The target was a DUF2190 family protein from the Terrabacteria group.

Target sequence: MTTLTVTAAQVRPLHGAVVRRFFAGGTVSIGAVVYVDSSGTVQHTAGGAIGTTKTLAGIAVATPDGGTSAASGERVDVAVSGPVAGFSSMTPGTVGFVSNTAGGVEDAAGTKSAIVGVAIAADTFLVRPQVVDLS

Starting antibody Fv, with heavy (HC) and light (LC) chains each numbered sequentially: VH: DVQLQESGPSLVKPSQTLSLTCSVTGDSISLYYLSWIRKFPGNRLEYMGYVTISGIAIYNPSLKSRISITRDTSKNQYYLDLNSVTTEDTATYYCANEDDDYWGQGTLVTVSA VL: DIVLTQSPATLSVTPGNSVSLSCRASQSVGLYLHWYQQKSHESPRLLIKYASQLESGIPSRFRGRGRGTRFRLSINSVETEDFGMYFCQQDSKFPTTFGGGTKLEIK

The predicted pose of the binder on its target:
């Protein structure tokens, strides 16, 4: 399994992406996969936390000052569906899964299975969250 | 389009709980979160908090021990409870969608003995 | 909490003239500053999001600018339907907060 490459400074939502506003519950890197935690804020996914009960929110795409991360308590915009640029060297048709690496996307299921979306071009990831392991 | 409408009593006595309902109508319900905002006499606005799509509520710390925001997805309704009110809680109360581009009409709640 | 200070508190203008409203934040909010209009007996209406992005359906005579701690809302050639209250809102840090408002009234 290989972690998909994303460059935070190049991440942006494309036309047709649905973007929603959240507050960060810890440091959130732009380009990272996030979930809604029990405090109603978003944090980087981790295999165990997502694969059991947590709502996968999407990919973080913007911060108030245009930086590459949001600190705890700061607003962060999340693409909850639709196309996101900022990836590289992907093969179109590759399904992206929540990585065991915090906030990462991998091309194969990790310890817990949740789908983040699919590569639709070498640089574009289509966010389509699905939880495939509901145990 | 989404339509929001607040409802509840217009008069509440001090020390009681202020309880309001926001009813959501329109196209299929797709709110990611719903917010409550109030406007005091003198035009000061205060963001009270919101409830997320998963049912988790986030509250302004100024209200934390007194406020509850909940939802009932089967009725497309969202609820605000504010405990132990005083005359300083007299305000017009609004609900708003996640983009803050649809607000309800607002409902004036007066807290008076 | 981030404090937003709007000035002036009241702005009197003859229809057809242009105006500029100020909003200053106590600390940087980046671009996450929004503008609302509220007319008498109406709910607030979002005009501009993210400092400068005009909402759908809002006339092009409204324009926002700014970044960080200083923001302005401009209205070219004020029309009679523009009179009312204008509020800025920061959405950068929890809790989100509002400015005290500027009342735009007929001169």
């Amino acid at each position: 399994m290989t972690t998909l490459t994303v460059t935070a400074a190049q991440v942006r939502p494309l036309h047709g992406a649905v973007v929603r506003r959240f507050f960060a519950g810890g440091t959130v890197s732009i380009g990272a996969v996030v979930y809604v935690d029990s405090s109603g804020t978003v944090q980087h996914t981790a295999g165990g936390a997502i694969g059991t009960t947590k709502t996968l929110a999407g990919i973080a795409v913007a911060t108030p000052d245009g930086g590459t991360s949001a600190a705890s308590g700061e607003r962060v915009d999340v693409a909850v569906s639709g196309p996101v640029a900022g990836f590289s060297s992907m093969t179109p048709g590759t399904v992206g899964f929540v990585s065991n690496t915090a906030g990462g996307v991998e091309d194969a299921a990790g310890t817990k299975s949740a789908i983040v979306g699919v590569a639709i071009a070498a640089d574009t990831f289509l966010v389509r969250p699905q939880v495939v392991d509901l145990s | 389009d989404v339509q929001l409408q607040e409802s509840g009593p217009s008069l509440v006595k001090p020390s009681q709980t202020l309880s309001l309902t926001c009813s959501v109508t329109g196209d299929s319900i797709s709110l990611y979160y719903l917010s409550w905002i109030r406007k005091f006499p003198g035009n000061r606005l205060e963001y009270m908090g919101y409830v997320t799509i998963s049912g988790i509520a986030i509250y302004n710390p100024s209200l934390k021990s007194r406020i509850s925001i909940t939802r009932d997805t089967s009725k497309n309704q969202y609820y605000l409870d504010l405990n132990s009110v005083t005359t300083e809680d007299t305000a017009t109360y609004y609900c708003a969608n996640e983009d803050d581009d649809y607000w309800g009409q607002g409902t004036l709640v007066t807290v008076s003995a | 909490d981030i404090v937003l200070t709007q000035s002036p508190a009241t702005l009197s203008v003859t229809p057809g003239n242009s105006v500029s409203l100020s909003c200053r934040a106590s600390q940087s909010v980046g671009l996450y500053l929004h503008w609302y209009q509220q007319k008498s007996h109406e709910s607030p209406r979002l005009l501009i999001k993210y400092a400068s992005q005009l909402e759908s359906g809002i006339p092009s005579r409204f324009r926002g600018r700014g970044r960080g701690t200083r923001f302005r809302l401009s209205i070219n050639s004020v029309e009679t339907e523009d009179f009312g209250m204008y509020f800025c809102q920061q959405d950068s840090k929890f809790p989100t907060t509002f400015g005290g408002g500027t009342k735009l009234e007929i001169k």

All structures and binding effects were computed rather than measured.

## Variant 1: LC Val29Thr and Gly30Ala

The variant carrying LC Val29Thr and Gly30Ala was predicted to bind far less strongly than the starting design, which served as the template. Both original residues sat in CDR-L1, where Val29 grazed target Pro64 and Gly30 grazed target Pro64 and Asp65. The variant could not be placed reliably on the target, so its new contacts were unknown. Either a more polar residue at 29 or the loss of glycine's flexibility at 30 might have disturbed the loop.

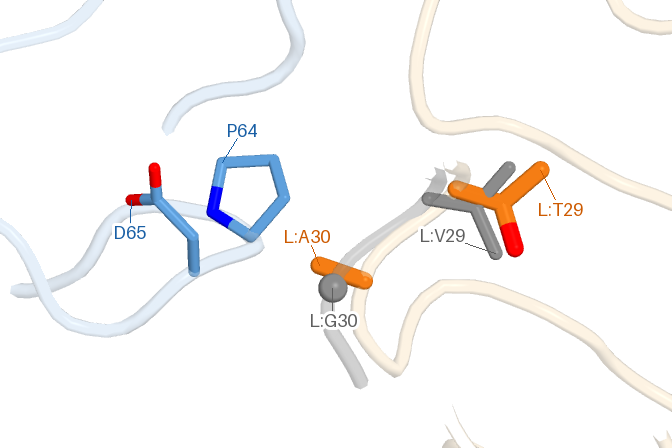
LC Val29Thr and Gly30Ala beside target Pro64 and Asp65, with old side chains in gray, new ones in orange and target residues in blue. Throughout, dashed lines are the polar contacts of just the one model drawn; the text counts only contacts that most of the models share.

## Variant 2: LC Thr96Ile

With LC Thr96Ile, predicted binding was about the same as the template's. Thr96 in CDR-L3 had made no consistent contact, whereas the larger, nonpolar isoleucine rested against target Phe23. Elsewhere, HC Tyr32 lost its packing against target Val80, HC Glu98 its packing against target Arg20, and HC Asp100 its salt bridge to target Arg21. The gain and the losses may have cancelled, and the edit was not kept.

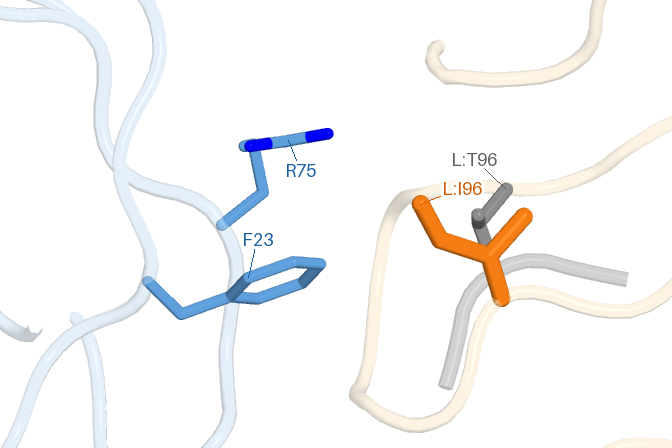
LC Thr96Ile with target Phe23 and Arg75.

## Variant 3: LC Gly30Tyr

Set against the template, LC Gly30Tyr was computed to bind far more weakly. A bulky aromatic ring replaced a glycine that had only brushed target Pro64 and Asp65, and no dependable binding arrangement emerged. Because this edit came alone, it showed that a position with little contact could still be sensitive. Glycine may have allowed a close approach or a backbone shape that tyrosine could not.

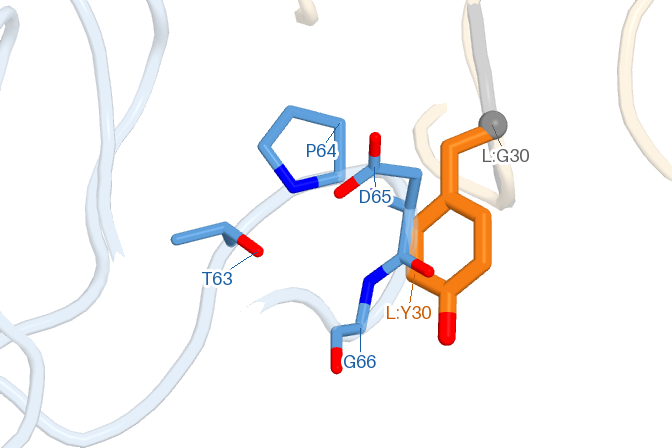
LC Gly30Tyr laid onto the template's pose, near target Thr63, Pro64, Asp65 and Gly66.

## Variant 4: LC Gly30Leu and Tyr50Val

Following LC Gly30Leu and Tyr50Val, the binder was expected to bind far more weakly. Tyr50 in CDR-L2 had lightly touched target Arg21 and Asp77, so the pair removed bulk there while adding it beside target Pro64 and Asp65. The resulting complex was too uncertain to interpret. Losing Gly30 was a plausible cause, although the two edits were not separated.

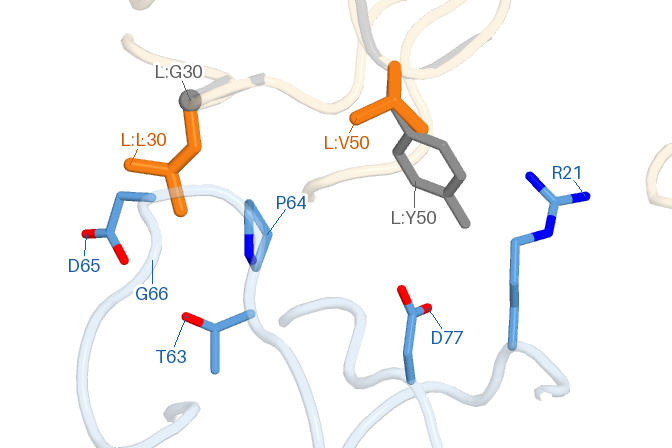
LC Gly30Leu and Tyr50Val laid onto the template's pose, with target Arg21, Pro64, Asp65 and Asp77.

## Variant 5: HC Ile56Asn and LC Gly30Tyr

When HC Ile56Asn and LC Gly30Tyr were assessed together, predicted binding fell far below the template's. Ile56 in CDR-H2 had lain against target Ser38, Ser39 and Gly40. Asparagine could in principle hydrogen-bond to such a polar stretch, but there was no trustworthy structure to show whether it did. Gly30Tyr alone had already caused a large drop, so the result said little about HC position 56.

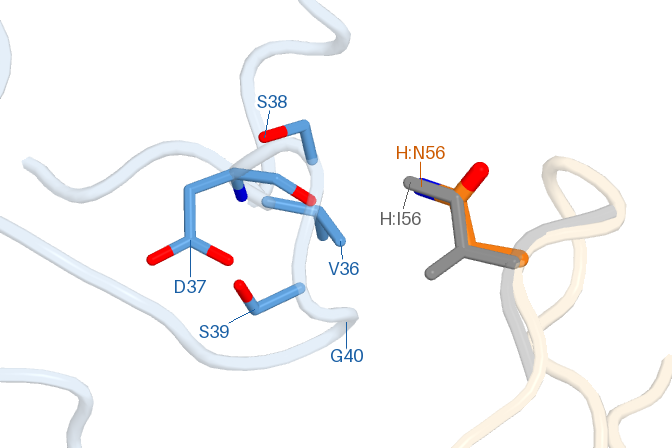
HC Ile56Asn laid onto the template's pose, beside target Val36 through Gly40.

## Variant 6: HC Ser54Ala and LC Leu31Val

With HC Ser54Ala and LC Leu31Val, the binder was predicted to hold the target more loosely. Ser54 in CDR-H2 had just reached target Thr55, while Leu31 in CDR-L1 had shared a backbone-to-backbone hydrogen bond with target Pro64. The new residues could not be located with confidence. Valine branches close to the backbone and might have strained that bond, but the lost serine hydroxyl could also have mattered.

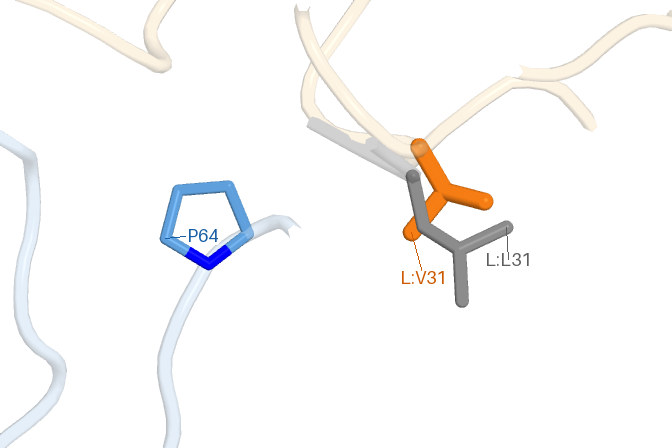
LC Leu31Val beside target Pro64.

## Variant 7: HC Asp100Gly

The HC Asp100Gly variant and the template were computed to bind about equally. Asp100 in CDR-H3 had formed a salt bridge with target Arg21. Glycine made no lasting contact, and HC Glu98 also stopped packing against target Arg20. The bridge apparently contributed little overall, as can happen when charged groups give up water to pair with each other. The template kept its aspartate.

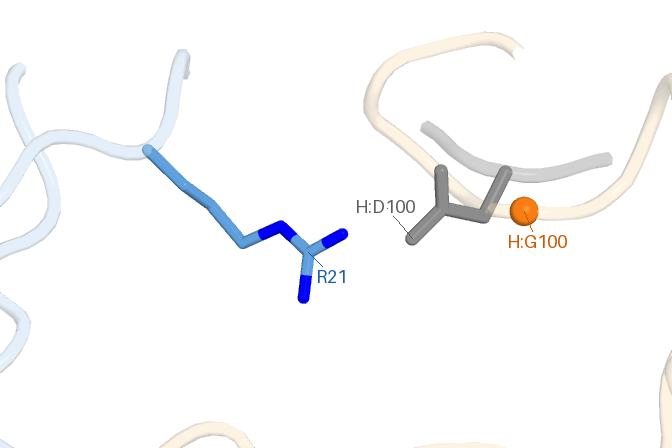
HC Asp100Gly beside target Arg21.

## Variant 8: LC Gly30Val and Leu31Phe

After LC Gly30Val and Leu31Phe, modelled binding was far weaker. Both edits enlarged CDR-L1 where Gly30 had approached target Pro64 and Asp65 and the Leu31 backbone had bonded to Pro64. No reliable pose was found. The result fitted a need for glycine at LC position 30, though phenylalanine may have added a cost of its own.

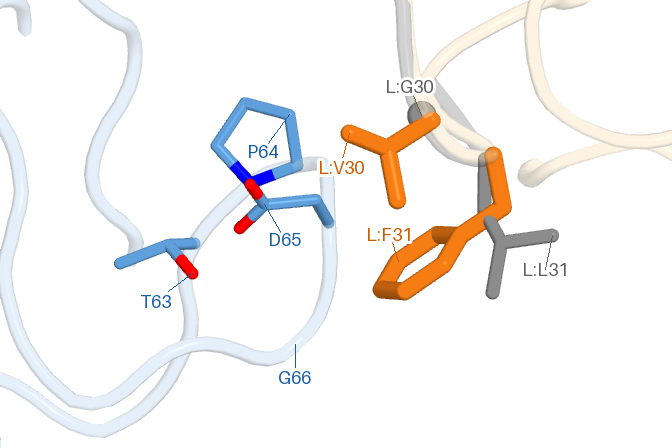
LC Gly30Val and Leu31Phe laid onto the template's pose, near target Thr63 through Gly66.

## Variant 9: HC Ile58Thr and LC Tyr32Leu

The variant combining HC Ile58Thr and LC Tyr32Leu was predicted to bind far less strongly than the template. Ile58 in CDR-H2 had only skimmed target Ser39 and Thr41. Tyr32 in CDR-L1, however, had packed against target Thr63, Pro64, Arg75 and Asp77, and had hydrogen-bonded to Asp77 and the Thr63 backbone. The variant's placement was uncertain. Leucine has neither a flat ring nor a hydroxyl, which made the loss of tyrosine the likelier, though unproven, cause.

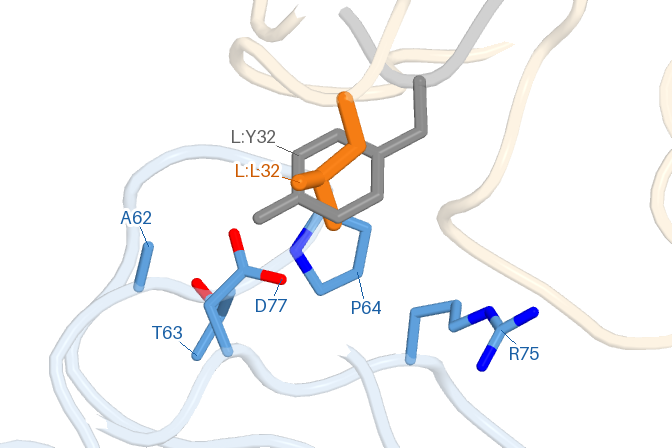
LC Tyr32Leu among target Ala62, Thr63, Pro64, Arg75 and Asp77.

## Variant 10: HC Tyr32Ala and Ile56Gly

With HC Tyr32Ala and Ile56Gly, the binder was predicted to hold the target far more tightly. Both edits reduced direct contact. Tyr32 in CDR-H1 had packed against target Arg20 and Val80, whereas alanine made no steady contact. Gly56 only brushed target Ser38, Ser39 and Gly40, where isoleucine had packed.

The surrounding contacts shifted too. HC Thr52 now packed against target Val36 and Gly40, and HC Asp99 against target Arg20. HC Glu98 lost its packing and salt bridge with Arg20, and HC Asp100 lost its bridge to target Arg21. Removing bulk may have let the HC loops settle into a better fit, but neither edit could be credited alone. Both were carried into the new template.

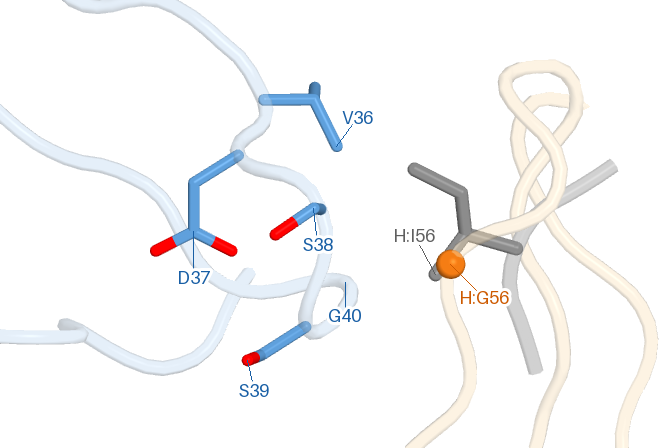
HC Ile56Gly beside target Val36 through Gly40.

## Variant 11: HC Ser30Glu

Compared with the new template, HC Ser30Glu was expected to bind more weakly. Ser30 in CDR-H1 had lightly touched target Arg20. Although glutamate can pair with arginine, it made no stable contact with the target here, so a nearby opposite charge was not enough to produce a salt bridge. The contacts did not clearly explain the decline, and the edit was dropped.

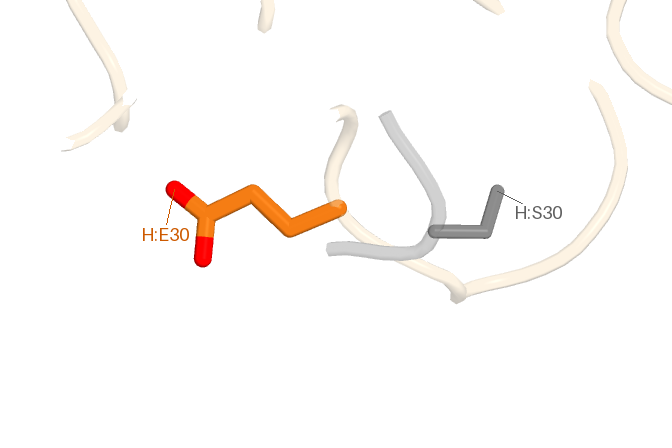
HC Ser30Glu with the old binder laid onto the new pose and no target residue close enough to be drawn.

## Variant 12: HC Ser54Asn

Following HC Ser54Asn, the binder was predicted to bind more strongly. Serine had made only glancing contact with target Val36, Asp37 and Thr55. Asparagine packed against Val36 and hydrogen-bonded to the backbone of Val36 and Asp37. Its longer side chain probably brought an amide within reach of backbone groups on this target strand that serine could not engage. The edit joined the template.

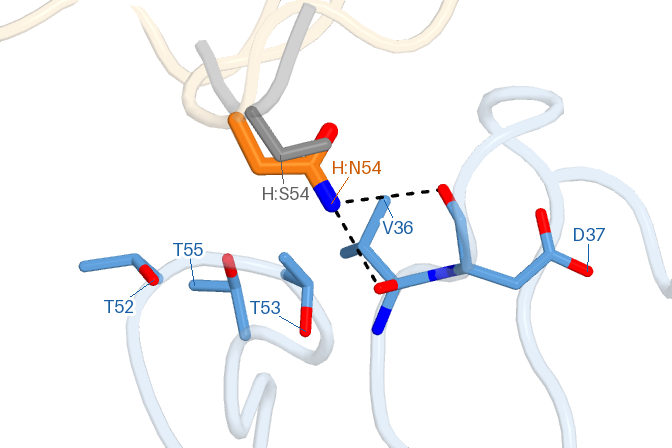
HC Ser54Asn with target Val36, Asp37, Thr52, Thr53 and Thr55.

## Variant 13: LC Gly30Tyr

Assessed on the updated template, LC Gly30Tyr gave far weaker predicted binding. Here the Gly30 backbone had hydrogen-bonded to target Asp65. Tyrosine packed against target Pro64 and Asp65 but lacked that bond. LC Asp91 gained a backbone hydrogen bond to target Arg75, while HC Asp100 lost the salt bridge it had by then formed with target Arg20. The added packing apparently could not replace the close backbone fit that glycine allowed.

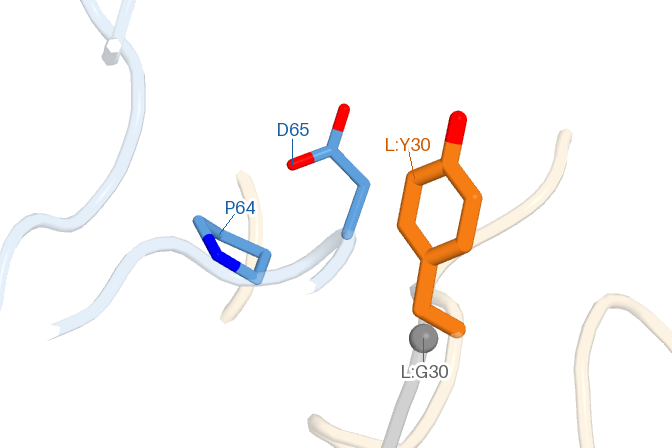
LC Gly30Tyr beside target Pro64 and Asp65.

## Variant 14: HC Asp99Glu and LC Asp91Leu

With HC Asp99Glu and LC Asp91Leu, computed binding was far looser than the template's. Asp99 in CDR-H3 had packed against target Arg20 and Arg21 and hydrogen-bonded to the Arg21 backbone. The longer glutamate retained only the Arg21 packing and added a salt bridge to target Arg75.

Asp91 in CDR-L3 had formed salt bridges with Arg21 and Arg75 and packed against the latter, whereas leucine offered only a backbone hydrogen bond to Arg75. Removing a negative charge from between these arginines was probably costly, though the HC edit may have shared responsibility.

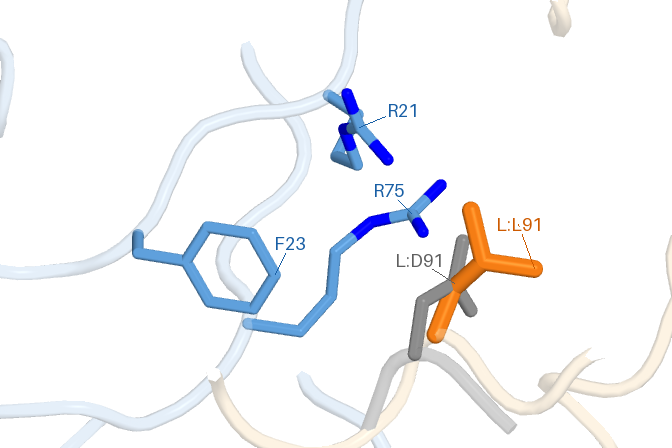
LC Asp91Leu with target Arg21, Phe23 and Arg75.

## Variant 15: HC Ile58Tyr and LC Gly30Tyr

Against the template, the HC Ile58Tyr and LC Gly30Tyr variant was predicted to bind far more weakly. Ile58 had made marginal contact with target Ser39 and Thr41, and the Gly30 backbone had bonded to target Asp65. No convincing pose showed where either tyrosine went. Gly30Tyr alone had been very damaging on this template, so the effect of Ile58Tyr remained unresolved.

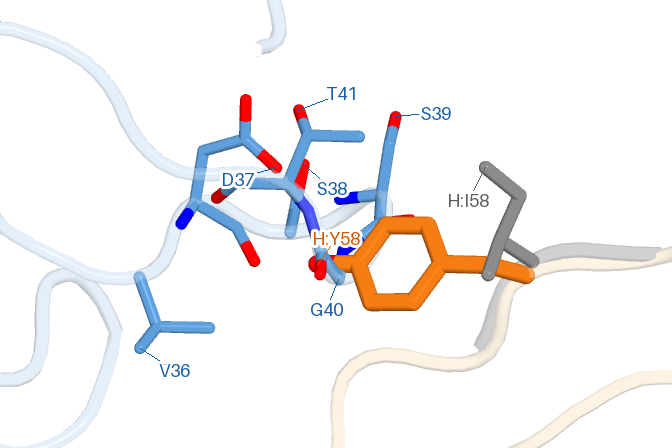
HC Ile58Tyr laid onto the template's pose, near target Val36 through Thr41.

## The best design

The best design was variant 12, which carried HC Tyr32Ala, Ser54Asn and Ile56Gly with an unchanged LC. It was predicted to bind far better than the starting design, and its interface was modelled with moderate confidence.

Final sequence: VH: DVQLQESGPSLVKPSQTLSLTCSVTGDSISLAYLSWIRKFPGNRLEYMGYVTINGGAIYNPSLKSRISITRDTSKNQYYLDLNSVTTEDTATYYCANEDDDYWGQGTLVTVSA VL: DIVLTQSPATLSVTPGNSVSLSCRASQSVGLYLHWYQQKSHESPRLLIKYASQLESGIPSRFRGRGRGTRFRLSINSVETEDFGMYFCQQDSKFPTTFGGGTKLEIK

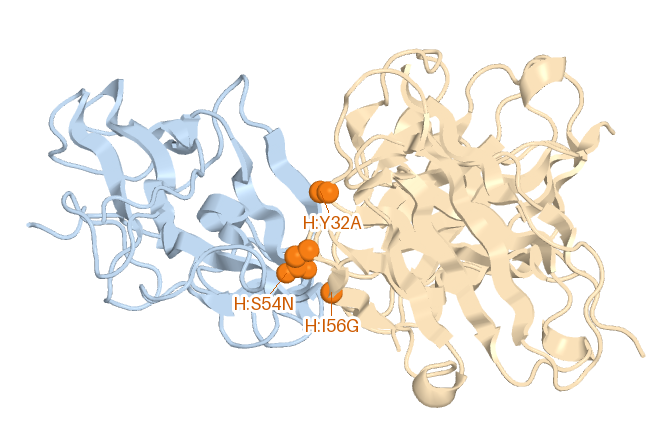
The final complex, with the target in pale blue, the binder in pale orange and the side chains that differ from the start as orange spheres.

## What the target wanted from a binder

On the LC, the predictions favored keeping CDR-L1 as it was against the target's Thr63 to Asp65 loop. That meant glycine at 30 and probably tyrosine at 32, which supplied both an aromatic surface and a hydrogen bond to target Asp77. They also pointed to acidic side chains facing the target's arginines, with LC Asp91 pairing with Arg21 and Arg75, and HC Asp99 lying against Arg20 and Arg21. The rings of HC Tyr50 and LC Phe94 met target Phe23, and the backbones of LC Ser92 and Phe94 bonded to those of target Arg75 and Gly73, though these binder positions were never varied.

On the HC, the predictions favored an amide at 54 to reach the backbone of target Val36 and Asp37, along with small residues at 32 and 56, which were tested only as a pair. The clearest thing to avoid was replacing LC Gly30, since every variant that did so had far weaker predicted binding, although only tyrosine was tested alone. On the less direct evidence of paired edits, the predictions also disfavored trading LC Tyr32 or Asp91 for a purely aliphatic side chain.